Client: The target is the ferrous iron transporter FeoA-like domain-containing protein.

Target sequence: MKTLGDVAVGDSSVIVKLHGTGALRRHLMDMGLIKGTAFKVVKVAPLGDPVQITVRGYELSIRKEEAAIVEVE

Starting minibinder: SVEEEEEIEDLAKELIWKAIDQLLKKKGISVAQLSEADLESLLRRERRAIVREVARELGVSEKLTKRMYDEAMRGIMEAYVEDIAKNR

The two are predicted to dock like this:
């Protein structure tokens, strides 16, 4: 399974599925990270957390645990 | 059940965001191009139409759909505010 955490800086992808449950999943959905959403990885902090992406013209900081449940193309 | 309710809520949010995306595309608007006030006004203005469409498509109540819409609106408004703070 390829996740958001596997996408290289400067690359774009599309969300296939959100895994997980509960508050973590709901938080991602509330920010608009749903199936079919395109995003681009802008920056990754030195320790791999957080990952900064662009979605719909705005930037989101994605924690490593959040990136791990986002399946991508 | 709780699992079924969560699945319906997730589907509602997916359809709500797809409707918002279609609205933005139709109007030729990027979220980054709107002021916070303009984005909030747009989402409040379109709420009823989107809620009705999504509720009808899923076969669920407008009450549940309104709750899901308001959660999504709060989420995008919070994300939008954070983005502006970083870029100012």
């Amino acid at each position: 399974m390829k996740t958001l955490g596997d996408v290289a800086v400067g690359d774009s992808s599309v969300i296939v599925k959100l895994h997980g449950t509960g508050a973590l999943r709901r938080h991602l959905m509330d920010m608009g990270l749903i199936k079919g959403t395109a995003f681009k990885v802008v920056k990754v902090a030195p320790l791999g957390d957080p990952v900064q992406i662009t979605v719909r013209g705005y930037e989101l900081s994605i924690r490593k645990e959040e990136a791990a449940i986002v399946e991508v193309e | 059940s709780v699992e079924e309710e969560e699945e319906i809520e997730d589907l509602a949010k997916e359809l709500i965001w797809k409707a918002i995306d279609q609205l933005l595309k139709k109007k030729g608007i990027s979220v980054a191009q709107l002021s916070e006030a303009d984005l909030e006004s747009l989402l409040r203005r379109e709420r009823r139409a989107i809620v009705r469409e999504v509720a009808r498509e899923l076969g669920v109540s407008e009450k549940l759909t309104k709750r899901m819409y308001d959660e999504a609106m709060r989420g995008i408004m919070e994300a939008y505010v954070e983005d502006i703070a970083k870029n100012r």

Consultant: Every structure and every effect on binding discussed here comes from computation rather than measurement.

Client: How would swapping the binder's Ile76 to Glu change the interaction with the target?

Consultant: It is predicted to weaken it greatly. Ile76, in the third helix, rests against the target's Tyr58, and the mutant has no reliable bound arrangement. A carboxylate is probably a poor substitute beside that aromatic ring and the target's acidic Asp30.

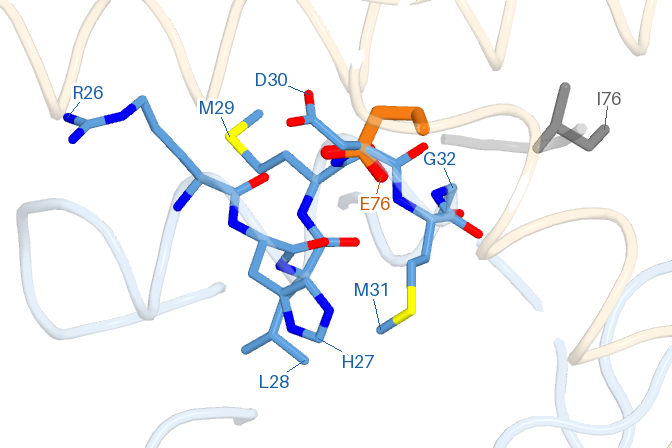
Ile76 to Glu, overlaid on the reference pose near target residues Arg26 to Gly32, with the old side chain gray, the new one orange and the target blue. The close-ups each come from a single predicted structure, whose polar contacts are dashed; the text counts only contacts that most of the models share.

Client: Could Glu6 to Arg with Glu14 to His give the binder a tighter hold?

Consultant: No, a much looser hold is expected. In the first helix, Glu6 only grazes the target's Arg26, while Glu14 lies against its Ile34. The mutant cannot be placed with confidence. Arg6 might repel that arginine, but either swap could be responsible.

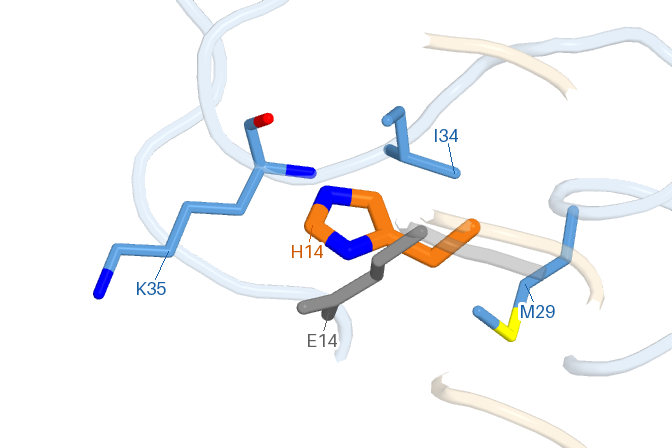
Glu14 to His, overlaid on the reference pose near target Met29, Ile34 and Lys35.

Client: Rate Asp83 to Trp as positive, negative or null for affinity.

Consultant: Strongly positive, by prediction. Asp83, in the third helix, hydrogen-bonds to the backbone of target Glu59 but puts two negative charges close together. Trp83 instead lies against target Tyr58, and the binder's Asn87 takes over the backbone bond. Lys18 and Ala79 gain contacts with target Ile34 and Asp30 respectively, Glu71 no longer sits near that aspartate's like charge, and Ile76 leaves the tyrosine. Trading repulsion for aromatic packing plausibly explains the gain. This mutant becomes the reference.

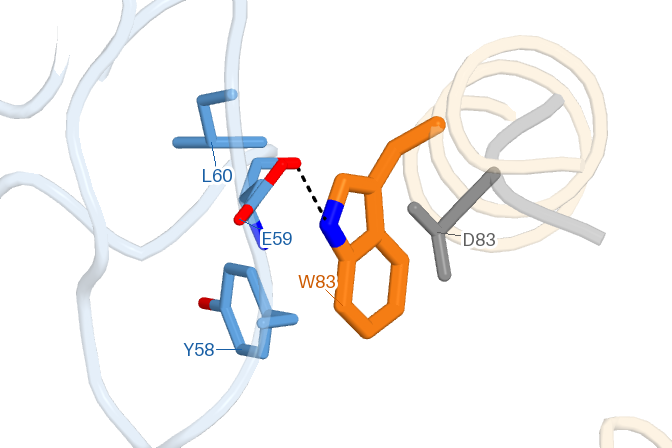
Asp83 to Trp near target Tyr58, Glu59 and Leu60, with the earlier binder overlaid on the new pose.

Client: What verdict would you give Glu14 to Arg plus Ile76 to Val?

Consultant: Unfavourable; predicted binding drops sharply. Arg14 keeps the contact with target Ile34 and adds Met29, while Val76 only brushes the target's Asp30 and Tyr58. The contacts just gained by binder residues Lys18, Ala79 and Asn87 disappear, and Glu71 again approaches target Asp30. Neither swap can be singled out.

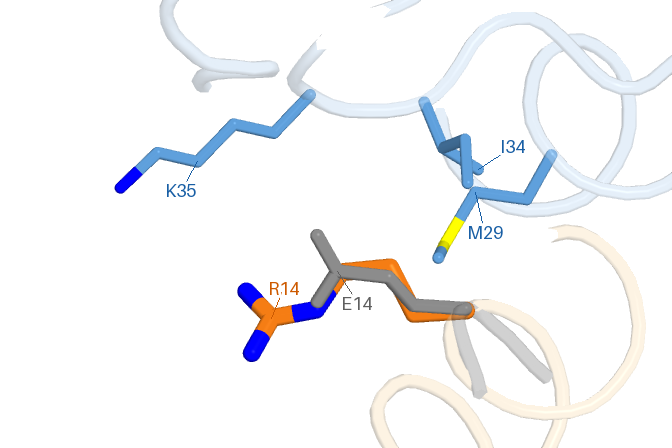
Glu14 to Arg beside target Met29, Ile34 and Lys35.

Client: Is the interaction likely to be reinforced by Val31 to Ser?

Consultant: No, it is predicted to be badly undermined. Val31, in a binder loop, nestles against target Arg56 and Tyr58. Ser31 keeps the arginine contact and forms a backbone hydrogen bond with target Gly57, but loses the tyrosine, and the binder shifts. Nonpolar packing seems worth more here than the added bond.

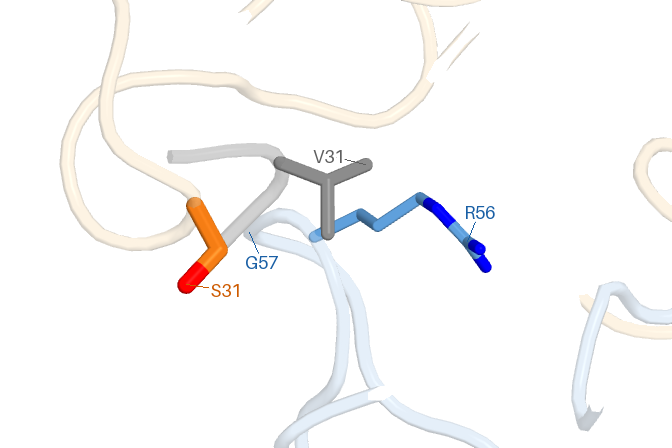
Val31 to Ser near target Arg56 and Gly57, with the earlier binder overlaid on the new pose.

Client: Would Lys13 to Glu with Ile76 to Gly be a step backward?

Consultant: Yes, modelled binding worsens greatly. Lys13, in the first helix, lies along target Met29 and forms a salt bridge with Asp30 next to it. The mutant finds no dependable pose. Glu13 would face a like charge, and glycine may loosen the third helix, so both could contribute.

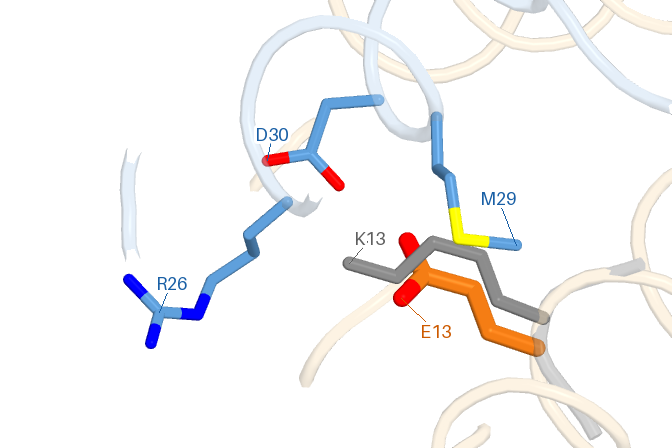
Lys13 to Glu, overlaid on the reference pose near target Arg26, Met29 and Asp30.

Client: How would Lys18 to Ile and Ile76 to Lys change the interaction?

Consultant: They are expected to weaken it severely. Lys18, in the first helix, touches target Ile34, and Ile76 skims target Asp30. A lysine near that aspartate might look attractive, but no trustworthy complex emerges, and the contacts leave the cause open.

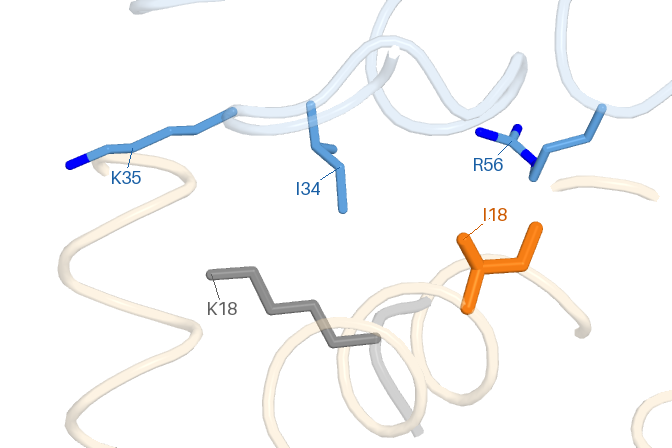
Lys18 to Ile beside target Ile34, Lys35 and Arg56.

Client: Could Glu14 to Gln alone tighten the hold?

Consultant: No, the predicted hold is looser. Gln14 still meets target Ile34 and also reaches Met29, while the binder's Lys18 loses its contact. The packing does not clearly explain the decline. The negative charge may help near target Lys35, although no salt bridge is modelled there.

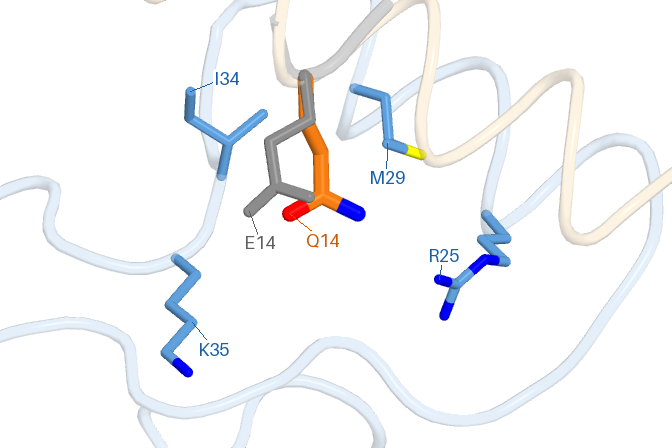
Glu14 to Gln beside target Arg25, Met29, Ile34 and Lys35.

Client: How do you rate Asp21 to Tyr with Ala32 to Met for affinity?

Consultant: Strongly negative, the prediction says. Asp21, in the first helix, forms a salt bridge with target Arg56, and the loop residue Ala32 sits against target Gly57 and Tyr58. The mutant's placement is uncertain. Losing the charge pair, crowding the loop, or both could account for that.

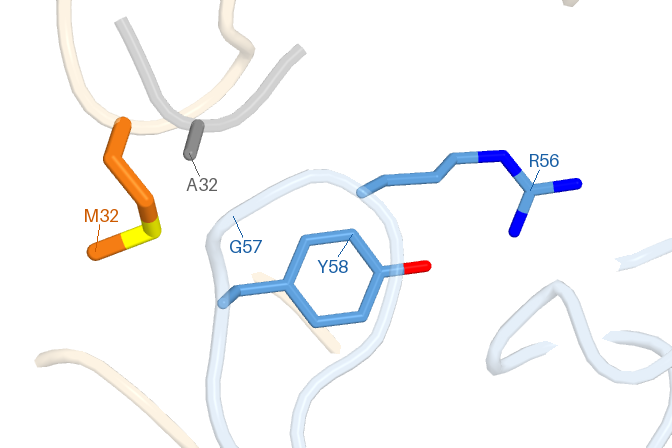
Ala32 to Met, overlaid on the reference pose near target Arg56, Gly57 and Tyr58.

Client: What is your verdict on Glu14 to Asp plus Ile76 to Gly?

Consultant: Unfavourable; computed binding falls steeply, with no convincing pose. Aspartate keeps the charge but may be too short to cover target Ile34, while glycine removes the side chain near target Asp30 and tends to destabilise helices. Their effects cannot be separated.

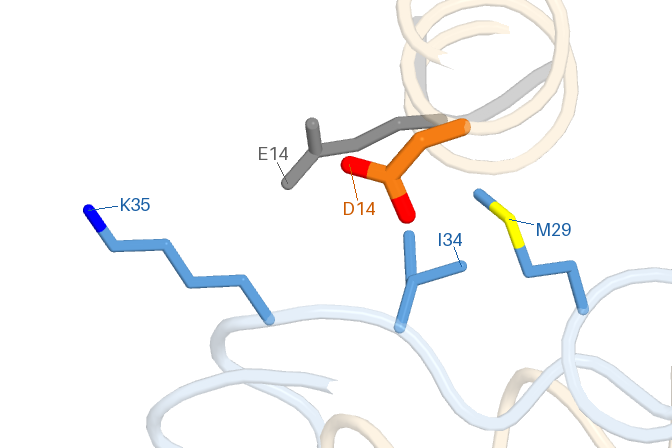
Glu14 to Asp, overlaid on the reference pose near target Met29, Ile34 and Lys35.

Client: Is Lys18 to Tyr likely to reinforce the interaction?

Consultant: No, it is expected to undermine it. Lys18 reaches target Ile34, whereas Tyr18 finds no lasting partner. The binder's Ile76 and Tyr80 settle against target Tyr58, but Ala79 and Asn87 lose contacts and Glu71 nears the like charge of target Asp30. The cost may lie in that wider rearrangement.

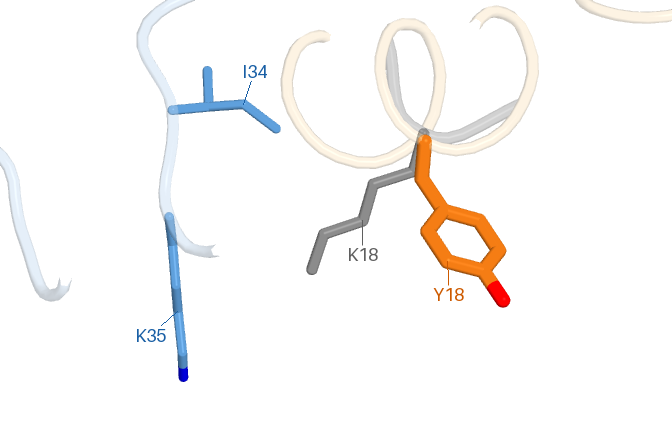
Lys18 to Tyr beside target Ile34 and Lys35.

Client: Would Lys13 to Tyr with Ile76 to Leu set the binder back?

Consultant: Yes, predicted binding is far worse. Tyr13 trades the salt bridge to target Asp30 for a hydrogen bond and leans on target Arg26 and Met29. Leu76 meets target Tyr58. The binder's Glu9 gains a salt bridge to target Arg26, but Lys18, Ala79 and Asn87 lose contacts. This pair alone cannot show which swap is costly.

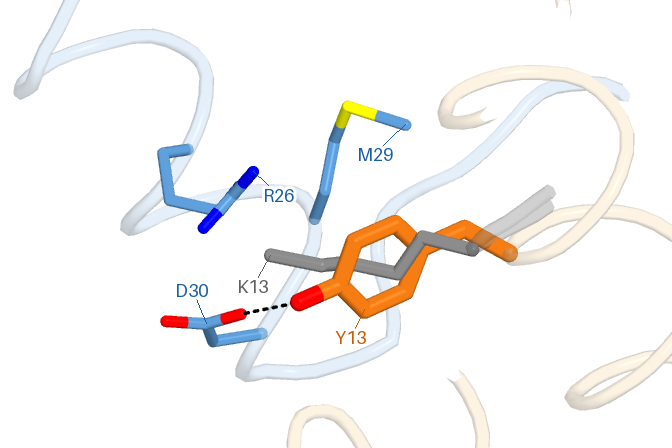
Lys13 to Tyr beside target Arg26, Met29 and Asp30.

Client: How would Ile76 to Tyr by itself change the interaction?

Consultant: It would weaken it greatly, according to the prediction. Ile76 makes only glancing contact with target Asp30, yet with tyrosine the binder has no well-defined position. Since glutamate also fares badly, I infer that this site needs isoleucine's compact, nonpolar shape.

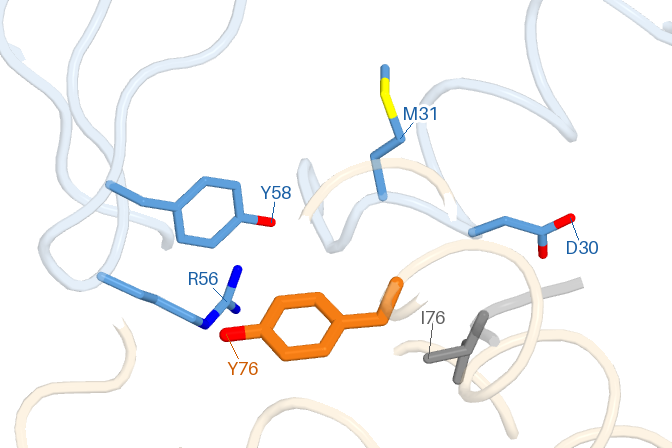
Ile76 to Tyr beside target Asp30, Met31, Arg56 and Tyr58.

Client: Could Glu82 to Met with Asn87 to Ile give a tighter hold?

Consultant: Yes, a tighter hold is predicted. Position 82, in the third helix, has no stable target contact before or after. In the terminal loop, Ile87 gives up asparagine's hydrogen bond to the backbone of target Glu59. The binder's Lys18 and Ala32 also lose contacts, so none of this explains the gain. Both swaps join Trp83 in the reference, where that tryptophan now lies against target His27 and Met31.

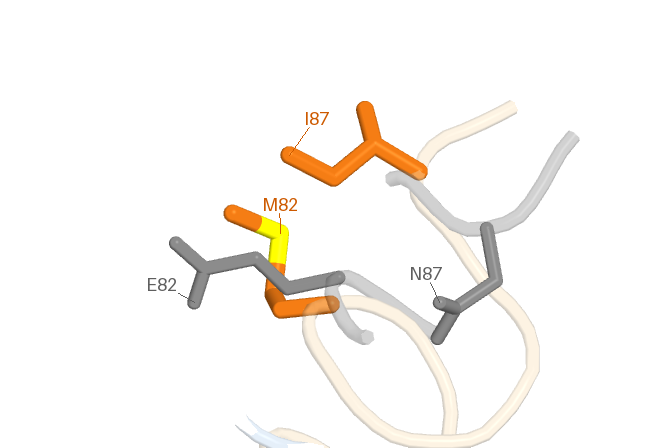
Glu82 to Met and Asn87 to Ile, with the earlier binder overlaid on the new pose and no target residue near enough to draw.

Client: Rate Lys13 to Gln plus Ile84 to Leu for affinity.

Consultant: Negative, with a large expected loss. Gln13 stays on target Met29 but replaces the salt bridge to Asp30 with a hydrogen bond. Ile84, in the third helix, touches target Tyr58, whereas Leu84 has no consistent partner. The binder's Trp17 also loses target Met31. New contacts from Ala32 and Trp83 apparently do not compensate, and either swap may be at fault.

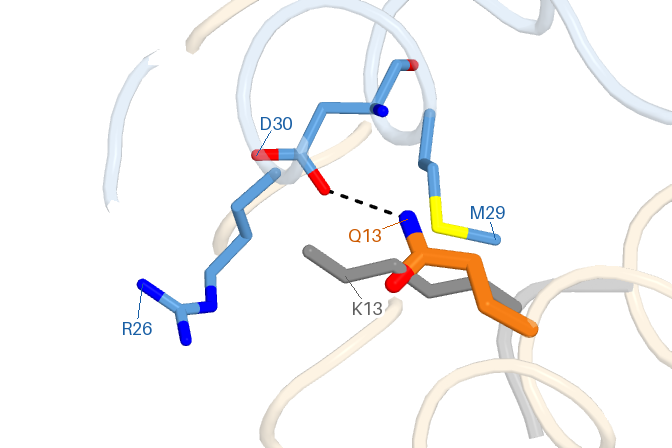
Lys13 to Gln beside target Arg26, Met29 and Asp30.

Client: What verdict would you give Lys13 to His with Ile76 to Lys?

Consultant: Unfavourable; modelled binding goes far down, and no credible pose remains. Histidine is mostly neutral, so it would probably forfeit the salt bridge to target Asp30. However, Lys76 also puts a charge at a sensitive nonpolar position.

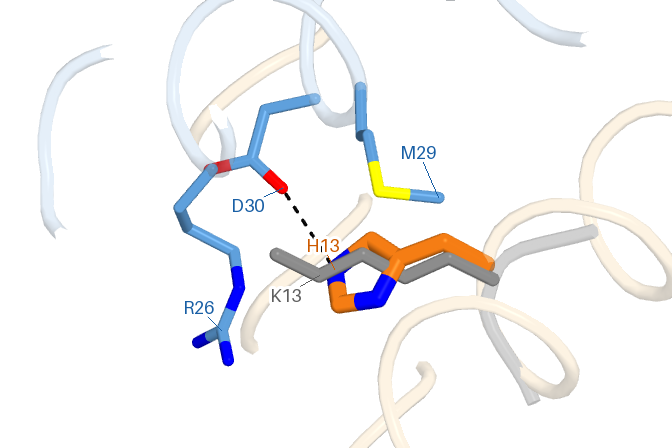
Lys13 to His beside target Arg26, Met29 and Asp30.

Client: Is the interaction likely to be reinforced by Trp17 to Val?

Consultant: No, it is predicted to be severely undermined. Trp17, in the first helix, hydrogen-bonds to the backbone of target Met29 and spreads across the target's Met31, Gly32, Ile34 and Arg56. Valine can neither span that surface nor donate the side-chain bond, which probably explains why the mutant has no settled pose.

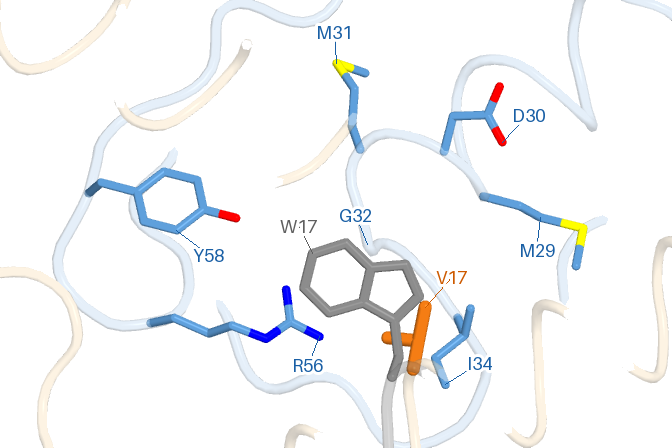
Trp17 to Val among target Met29, Met31, Gly32, Ile34 and Arg56.

Client: Would Glu14 to Phe with Val31 to Ala be a step backward?

Consultant: Yes, a long one for predicted binding. In the reference, Glu14 covers target Ile34 and Val31 meets target Tyr58; the mutant's arrangement is unresolved. Phenylalanine adds bulk and removes a charge, while alanine shortens the loop's nonpolar contact. Either could hurt.

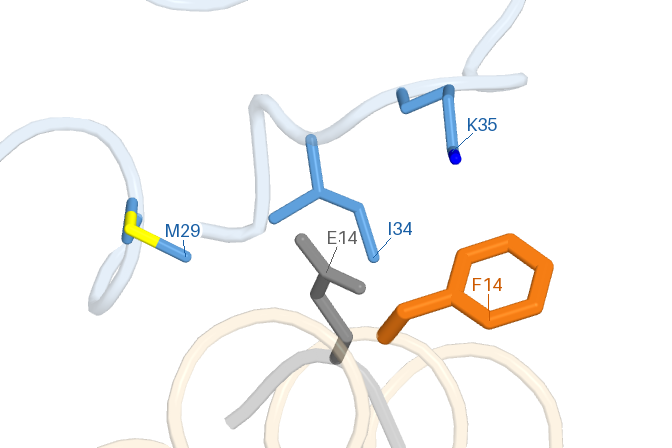
Glu14 to Phe beside target Met29, Ile34 and Lys35.

Client: How would Lys13 to Tyr with Trp83 to Phe change the interaction?

Consultant: They are predicted to strengthen it. Tyr13 lies across target Met29 and Asp30, with a hydrogen bond replacing the salt bridge, and Phe83 keeps tryptophan's contacts with target His27 and Met31. The binder's Glu9 takes over from Asp10 against target Met29, while Ser30 and Ile76 settle on target Gly57 and Asp30 respectively. Tyr13 fares badly alongside Leu76 in an earlier reference, so context seems to matter, and neither swap earns sole credit. Both are kept.

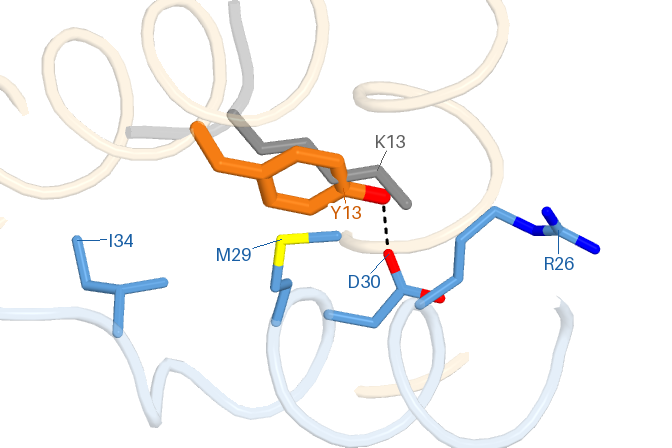
Lys13 to Tyr beside target Arg26, Met29, Asp30 and Ile34.

Client: Which design comes out best overall?

Consultant: This latest reference, which differs from the start by Lys13 to Tyr, Glu82 to Met, Asp83 to Phe and Asn87 to Ile. Its predicted binding is far better, and its interface is modelled with confidence.

Its sequence: SVEEEEEIEDLAYELIWKAIDQLLKKKGISVAQLSEADLESLLRRERRAIVREVARELGVSEKLTKRMYDEAMRGIMEAYVMFIAKIR

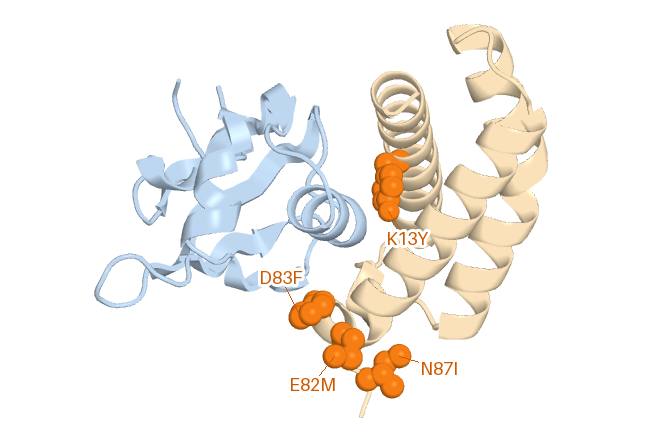
The final complex, with the target pale blue, the binder pale orange and side chains that differ from the start as orange spheres.

Client: What does this target want from a binder?

Consultant: The predictions favour nonpolar and aromatic packing around the target's Met29, Met31, Ile34 and Tyr58, flanked by salt bridges. On the binder's first helix, that means Trp17 as the anchor, Glu14 against target Ile34, and Asp10 and Asp21 paired with target Arg25 and Arg56. Position 13 should cover target Met29 and bond to its Asp30, using lysine or, in the Phe83 design, tyrosine.

In the binder's loop, they favour nonpolar Val31 against target Tyr58. On the third helix, they favour Ile76, Ala79, Ile84 and an aromatic ring at 83, the only position where a lone swap brings a gain. Met82 and Ile87 help as a pair, for unclear reasons.

They argue against an acid at 83, glutamate or tyrosine at 76, shrinking Trp17, making Val31 polar, neutralising Glu14 and putting tyrosine at 18. An added contact is not enough by itself, since several mutants gain one and still lose predicted affinity.